# A nanobody against a Deinococcus chagasin-domain protein

The target was the proteinase inhibitor I42 chagasin domain-containing protein from Deinococcus.

Target sequence: MKRIILLLSLPFATLLSSATTPPVVEAHALAHTFGGVLLQASFLPRGRDNLTGVWYEGGHAKLMRCSPRCEVIKKVPLEGPLMIGQDSTYRVVMAGSFRSGQRLKVMLRFDDLQLVTLTVPVND

Starting nanobody, numbered sequentially rather than by an antibody scheme: EVQLLESGGGLVQPGGSLRLSCAASGFTFSTSSMSWVRQAPGKGPEWVSGILIAPPFIYYADSVQGRFTISRDNSKNTLYLQMNSLRAEDTAVYYCARLRVIRLSPDTYYYTIESRGQGTLVTVSS

A model of the two together, with the target as the first chain:
Amino acid sequence: MKRIILLLSLPFATLLSSATTPPVVEAHALAHTFGGVLLQASFLPRGRDNLTGVWYEGGHAKLMRCSPRCEVIKKVPLEGPLMIGQDSTYRVVMAGSFRSGQRLKVMLRFDDLQLVTLTVPVND
Amino acid sequence: EVQLLESGGGLVQPGGSLRLSCAASGFTFSTSSMSWVRQAPGKGPEWVSGILIAPPFIYYADSVQGRFTISRDNSKNTLYLQMNSLRAEDTAVYYCARLRVIRLSPDTYYYTIESRGQGTLVTVSS
Repeated sequence: MKRIILLLSLPFATLLSSATTPPVVEAHALAHTFGGVLLQASFLPRGRDNLTGVWYEGGHAKLMRCSPRCEVIKKVPLEGPLMIGQDSTYRVVMAGSFRSGQRLKVMLRFDDLQLVTLTVPVND
Repeated sequence: EVQLLESGGGLVQPGGSLRLSCAASGFTFSTSSMSWVRQAPGKGPEWVSGILIAPPFIYYADSVQGRFTISRDNSKNTLYLQMNSLRAEDTAVYYCARLRVIRLSPDTYYYTIESRGQGTLVTVSS
């Protein structure tokens, strides 16, 4: 016997009102590294946010925290300006073979249904 | 008037399959980025999958990767979500969403929901 389940879901207006301005992202390059490339970029969030995923044409990138050993993480906290690159604590790594000068399409997902896409060159 | 009408939800056992459809009207479907968003009871909305146009890109949430397939038929102005190997955690209201794209710079685009339908309920339960 089914009971009527009272689903307390957010109203339609709340879904629309949850849209926020994404972090400002300045992607500089994809740098060669062992087994692929890593993203060199800066993030300027408008408040606390998280980078929750990164995709490219060849798959799903790994988000890492290196301190000093690297481990895969589910999200990169953005509590203020953050730079990522070859020597940063947080890294975004894409596996595969990439040509210098190739322009790679990358999608970034943040909290609260925020999506940003970038076209980023692979360094020499 | 923009309309998005989801259908295909229902009750299904774990491991089962459903195919959701979203009939679109009132805009140029073939050039619009589209997405599926779901909201589980007591939780905020989350992206499930999307077909982005600028640049062309299909994505899936980690929790559905390998089990769900998004597709579109531009001749029928219809977006689809094939859901296989369903789990109790997939129980939610599923919304079809038309995305607004904002060019932030020559190489950077921001996507947000411009409009969505009323949703279709998917319940995965024994």

Every structure and binding outcome here came from computation, not experiment.

## CDR2 and CDR3 along the target's strands

The first mutant carried Tyr59Met in CDR2, removing a ring that lay against the target's Met107 and Leu115. The predicted effect on binding was strongly unfavorable. The complex could not be modelled reliably, so I could only infer that a flexible thioether was a poor stand-in for tyrosine.

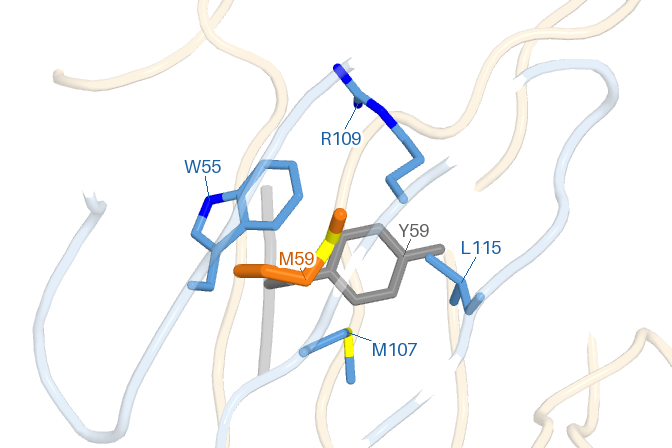
Tyr59Met, with the old side chain in gray, the new one in orange, and target Trp55, Met107, Arg109 and Leu115 in blue. Dashes in these pictures mark polar contacts in a single prediction; the description keeps to bonds found in a majority of the models.

Phe57Tyr added a hydroxyl to the CDR2 ring that touched target Trp55, Tyr56 and Met107. I'd call it a heavy loser for predicted binding. No dependable pose emerged; perhaps the polar group was costly to bury among those aromatic and sulfur-containing side chains.

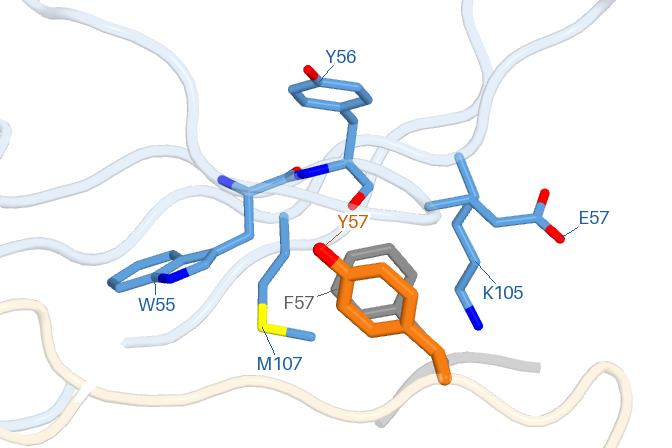
Phe57Tyr beside target Trp55, Tyr56, Lys105 and Met107.

In CDR3, Tyr111Arg replaced a residue that paired its backbone with target Leu115 and rested against Leu115 and Thr117. Placed in the baseline, still the starting sequence, it shifted predicted binding sharply for the worse. The nanobody had no well-defined placement, possibly because a long, charged chain could not cover that surface as the ring had.

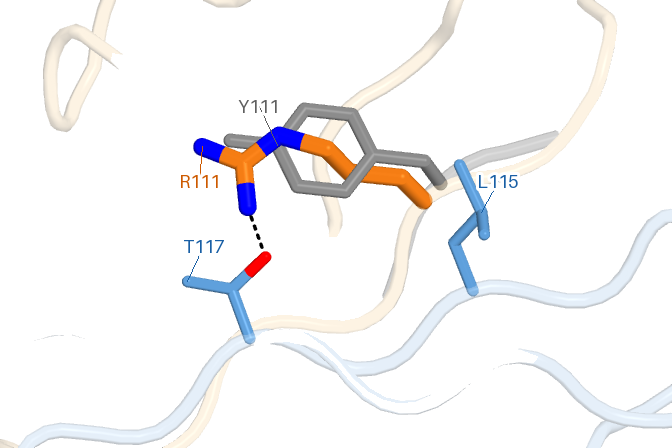
Tyr111Arg with target Leu115 and Thr117.

Phe57Asn put a small amide where the ring had met target Trp55, Tyr56 and Met107. The model estimated that it diminished binding. Asn57 only grazed Met107 and the nanobody moved: its Gln65 gained a hydrogen bond to target His60, while its Tyr110 lost one to the backbone of target Thr20. Lost hydrophobic contact was the likely cost.

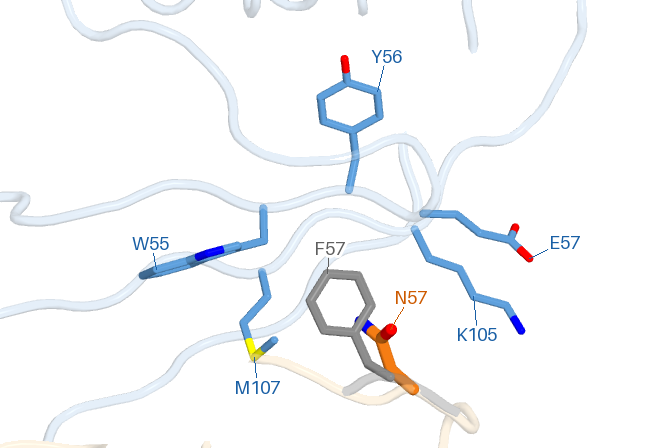
Phe57Asn near target Trp55, Tyr56 and Met107.

Phe57Glu brought a negative charge to the same patch, and predicted affinity fell steeply. There was no trustworthy pose to inspect, but the result fitted a position that disliked polar groups.

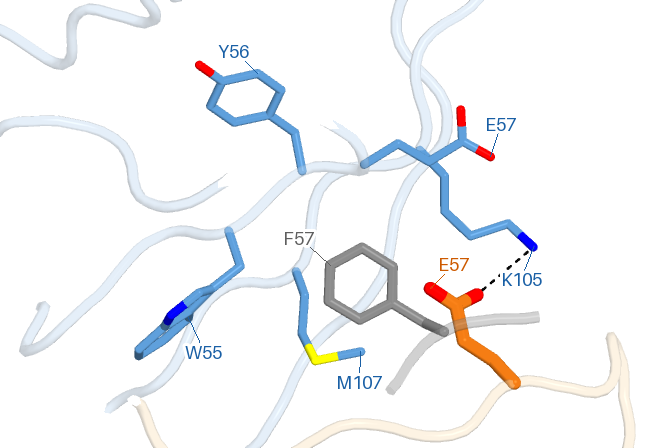
Phe57Glu with target Trp55, Tyr56, Glu57, Lys105 and Met107.

The next mutant combined Phe57Leu, Asp107Arg and Thr112Arg. Phe57 had the contacts just described, and Thr112 had no consistent partner. Asp107 formed a salt bridge with target Arg103 and paired backbones with target Thr119. The computed effect was strongly unfavorable, and the binding mode was unresolved. I suspected repulsion between the new Arg107 and target Arg103, though the three substitutions could not be separated.

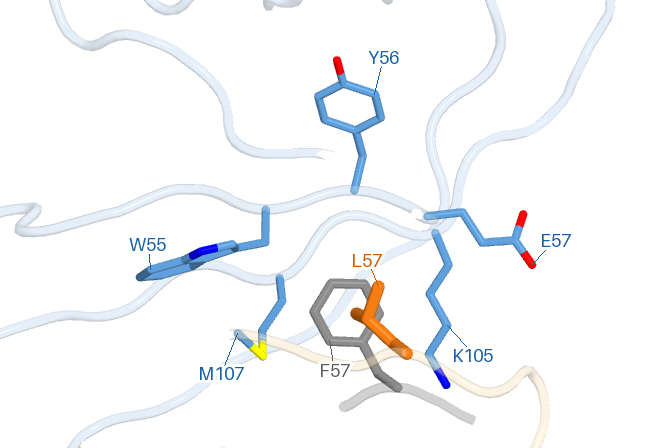
Phe57Leu near target Trp55, Tyr56 and Met107.

Tyr59Leu offered a branched aliphatic chain in place of the ring on target Met107 and Leu115. On the prediction, I'd call it a loser by a wide margin. Like methionine, leucine gave no reliable complex, suggesting that hydrophobicity alone could not replace tyrosine's shape or hydroxyl.

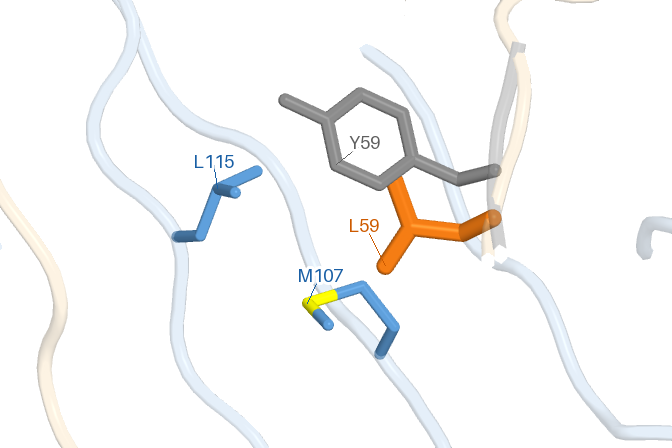
Tyr59Leu with target Met107 and Leu115.

## Loop positions near target Leu115 and Lys105

Leu99Tyr changed a CDR3 residue that had no lasting contact with the target. It shifted predicted binding favorably, and this mutant became the baseline. Tyr99 reached target Leu115, while the nanobody's Val37, Pro45 and Ile113 picked up Phe12 on the target's helix. Framework Trp47 gave up its contact with Leu115 and its hydrogen bond to the backbone of target Leu113. The added hydrophobic packing apparently outweighed those losses.

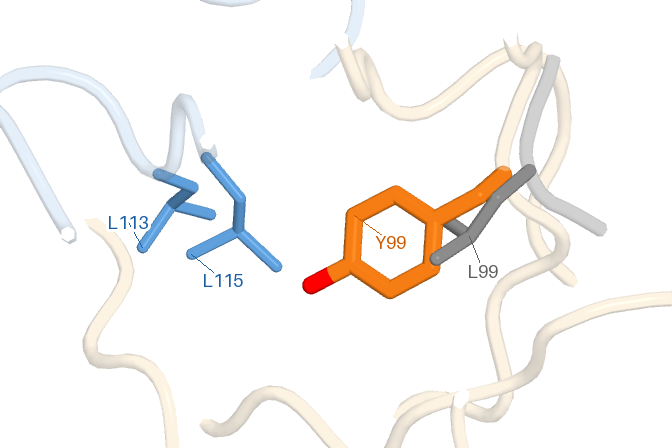
Leu99Tyr with target Leu113 and Leu115.

Pro56Asp replaced a CDR2 proline that likewise lacked a regular partner. The model estimated that it boosted binding, and it was carried forward alongside Leu99Tyr. The backbone of Asp56 hydrogen-bonded to target Lys105, which the neighboring Phe57 now touched as well. In CDR3, Tyr110 gained hydrogen bonds to the target backbone at Pro23 and Val25. No salt bridge appeared at Asp56, so freeing the loop from proline may have mattered more than adding charge.

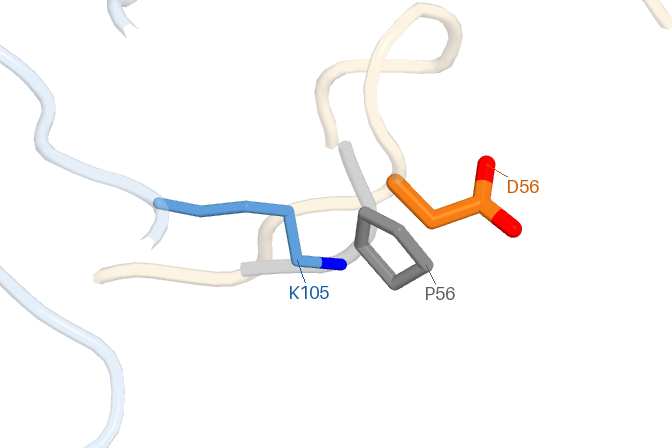
Pro56Asp beside target Lys105.

## The CDR3 strand and its flanks

Tyr111Phe removed the hydroxyl from a residue that, in this baseline, lay on target Leu115 and Thr117 and also hydrogen-bonded to Thr117. Predicted affinity fell. Phe111 kept the packing and backbone pairing, and framework Gln39 gained a contact with target Phe12, but the bond to Thr117 was gone. That pointed to a useful role for the hydroxyl.

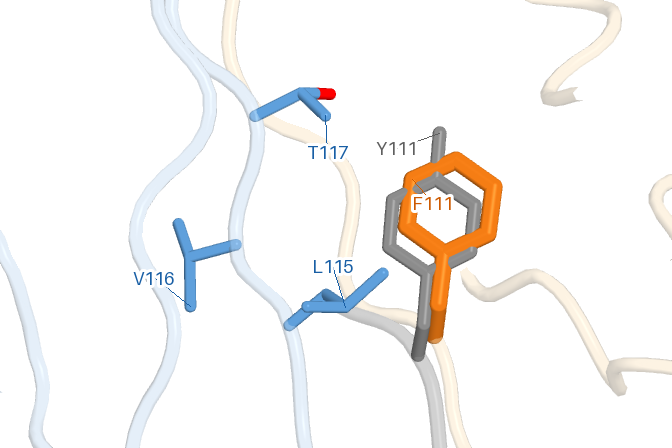
Tyr111Phe with target Leu115, Val116 and Thr117.

Thr108Tyr enlarged a residue that touched only target Leu118. Its computed effect was essentially null, and it was not kept. Tyr108 contacted target Val25, Val116 and Leu118 and hydrogen-bonded to the Val25 backbone. However, the nanobody's Phe57 lost target Trp55 and Met107, and its Tyr110 traded the bond to target Pro23 for a contact with Thr21. Gains and losses seemed to cancel.

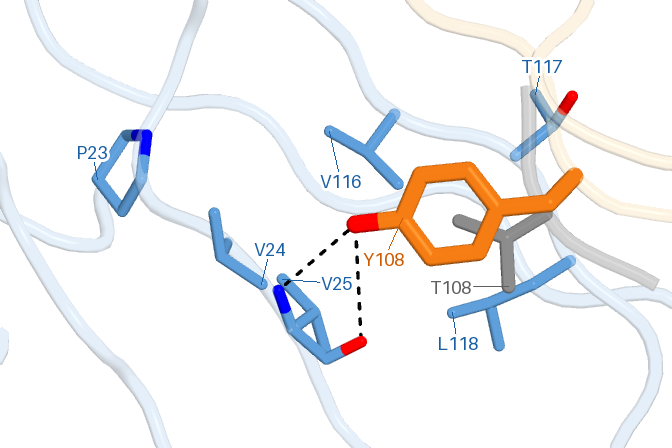
Thr108Tyr among target Pro23, Val25, Val116 and Leu118.

Leu52Phe enlarged a CDR2 residue that by now rested on target Leu115. I'd count it a loser for predicted binding. Phe52 touched both Met107 and Leu115, and the nanobody's Tyr59 gained contacts with target Tyr56 and Lys105. Meanwhile its Pro55 left target Thr117, and its Phe57 left target Trp55 and Tyr56. The extra bulk probably disturbed the seating of the loop.

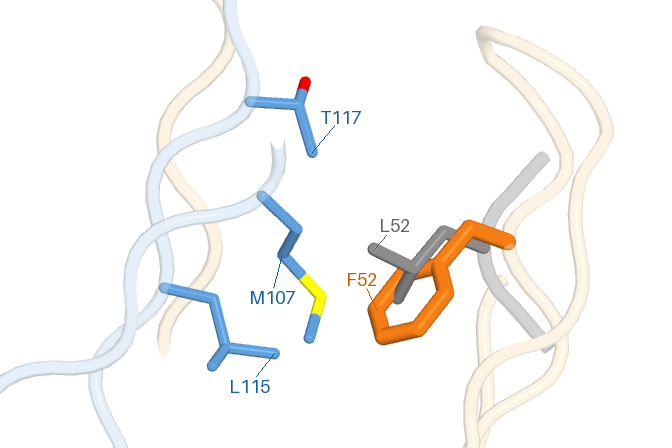
Leu52Phe with target Met107, Leu115 and Thr117.

Tyr110Arg replaced a tyrosine that nestled against target Pro22, Pro23 and Val116 and hydrogen-bonded to the backbone at Pro23 and Val25. In the baseline, it shifted predicted binding unfavorably. Arg110 retained only Pro22, and the nanobody's Pro55 lost target Thr117. Arginine presumably could not match a ring that both covered the prolines and positioned a hydroxyl.

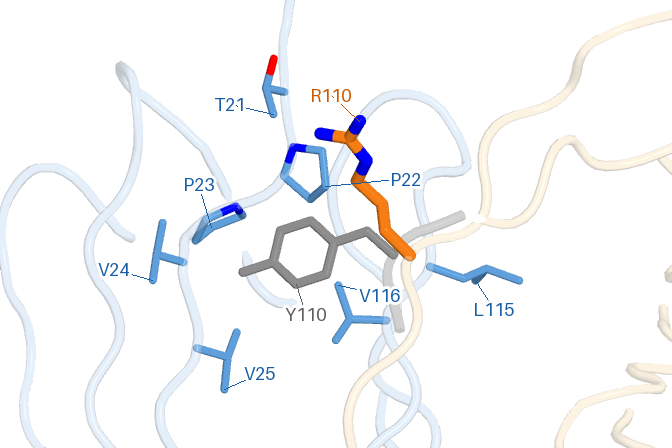
Tyr110Arg with target Pro22, Pro23, Val25 and Val116.

## Across the target's sheet and helix

Ser33Ala, Phe57Leu and Ile113Leu came together. Ser33 in CDR1 had no stable contact, Phe57 touched target Trp55, Tyr56 and Lys105 through Met107, and Ile113 touched target Leu16 and Leu113. The model estimated that the combination boosted binding, and all three joined the baseline.

Ala33 still had no steady partner, and Leu57 kept only target Lys105. The nanobody's new Leu113 met target Phe12 and Leu113, and its Tyr99 gained a hydrogen bond to the backbone of that target leucine. Its Pro55 lost target Lys105 and Thr117. A better fit near the helix may have offset the sparser CDR2 contacts, but no single substitution could be credited.

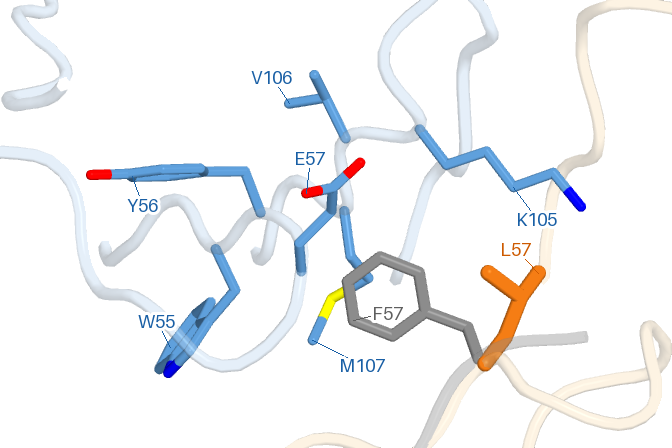
Phe57Leu with target Trp55, Tyr56, Lys105, Val106 and Met107.

Tyr111Ser shortened the side chain that covered target Leu115 and Thr117 and hydrogen-bonded to the latter. Predicted affinity fell sharply, and the baseline stood. Ser111 preserved the backbone pairing and contact with Leu115 but lost Thr117 entirely, while the nanobody's Tyr59 picked up target Tyr56. A hydroxyl seemed of little use without the ring to carry it into place.

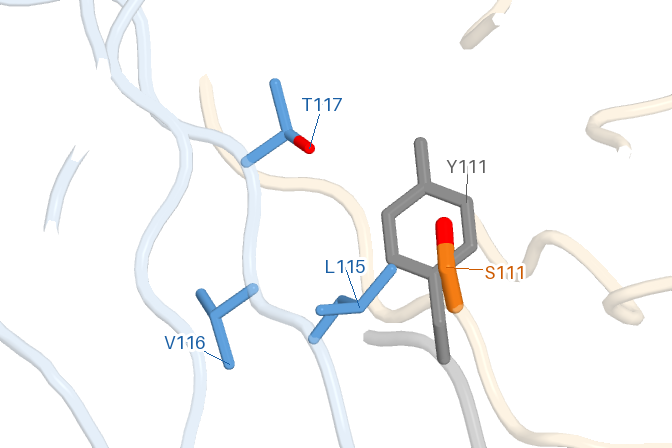
Tyr111Ser with target Leu115, Val116 and Thr117.

## The whole interface

The best design carried Ser33Ala, Pro56Asp, Phe57Leu, Leu99Tyr and Ile113Leu. It was predicted to bind far better than the starting nanobody, with a confidently modelled interface.

Final sequence: EVQLLESGGGLVQPGGSLRLSCAASGFTFSTSAMSWVRQAPGKGPEWVSGILIAPDLIYYADSVQGRFTISRDNSKNTLYLQMNSLRAEDTAVYYCARYRVIRLSPDTYYYTLESRGQGTLVTVSS

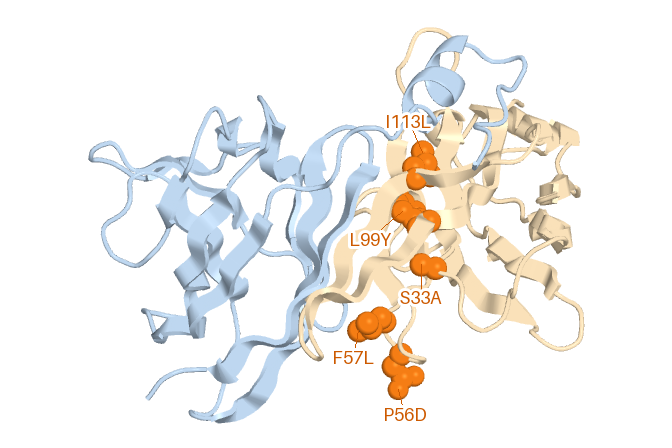
The final complex, with the target in pale blue, the nanobody in pale orange, and side chains that differ from the start as orange spheres.

The predictions favored a CDR3 laid alongside the target's strand, with nanobody residues 107, 109 and 111 pairing backbones with target Thr119, Thr117 and Leu115. They preferred tyrosine at 99, 110 and 111, each combining ring packing with hydrogen bonding, and the best design retained Asp107 opposite target Arg103. Hydrophobic nanobody residues at 37, 45, 95 and 113 gathered around target Phe12.

In CDR2, the predictions favored tyrosine at 59, aspartate over proline at 56, and leucine over phenylalanine at 52. Position 57 did best with a nonpolar side chain, although leucine was only tested alongside other substitutions. The changes to avoid, by these calculations, were polar groups at 57, aliphatic replacements at 59, arginine at 110 or 111, and loss of either the ring or the hydroxyl at 111. Extra bulk at 52 or 108 added local contacts but cost others, and brought no predicted gain.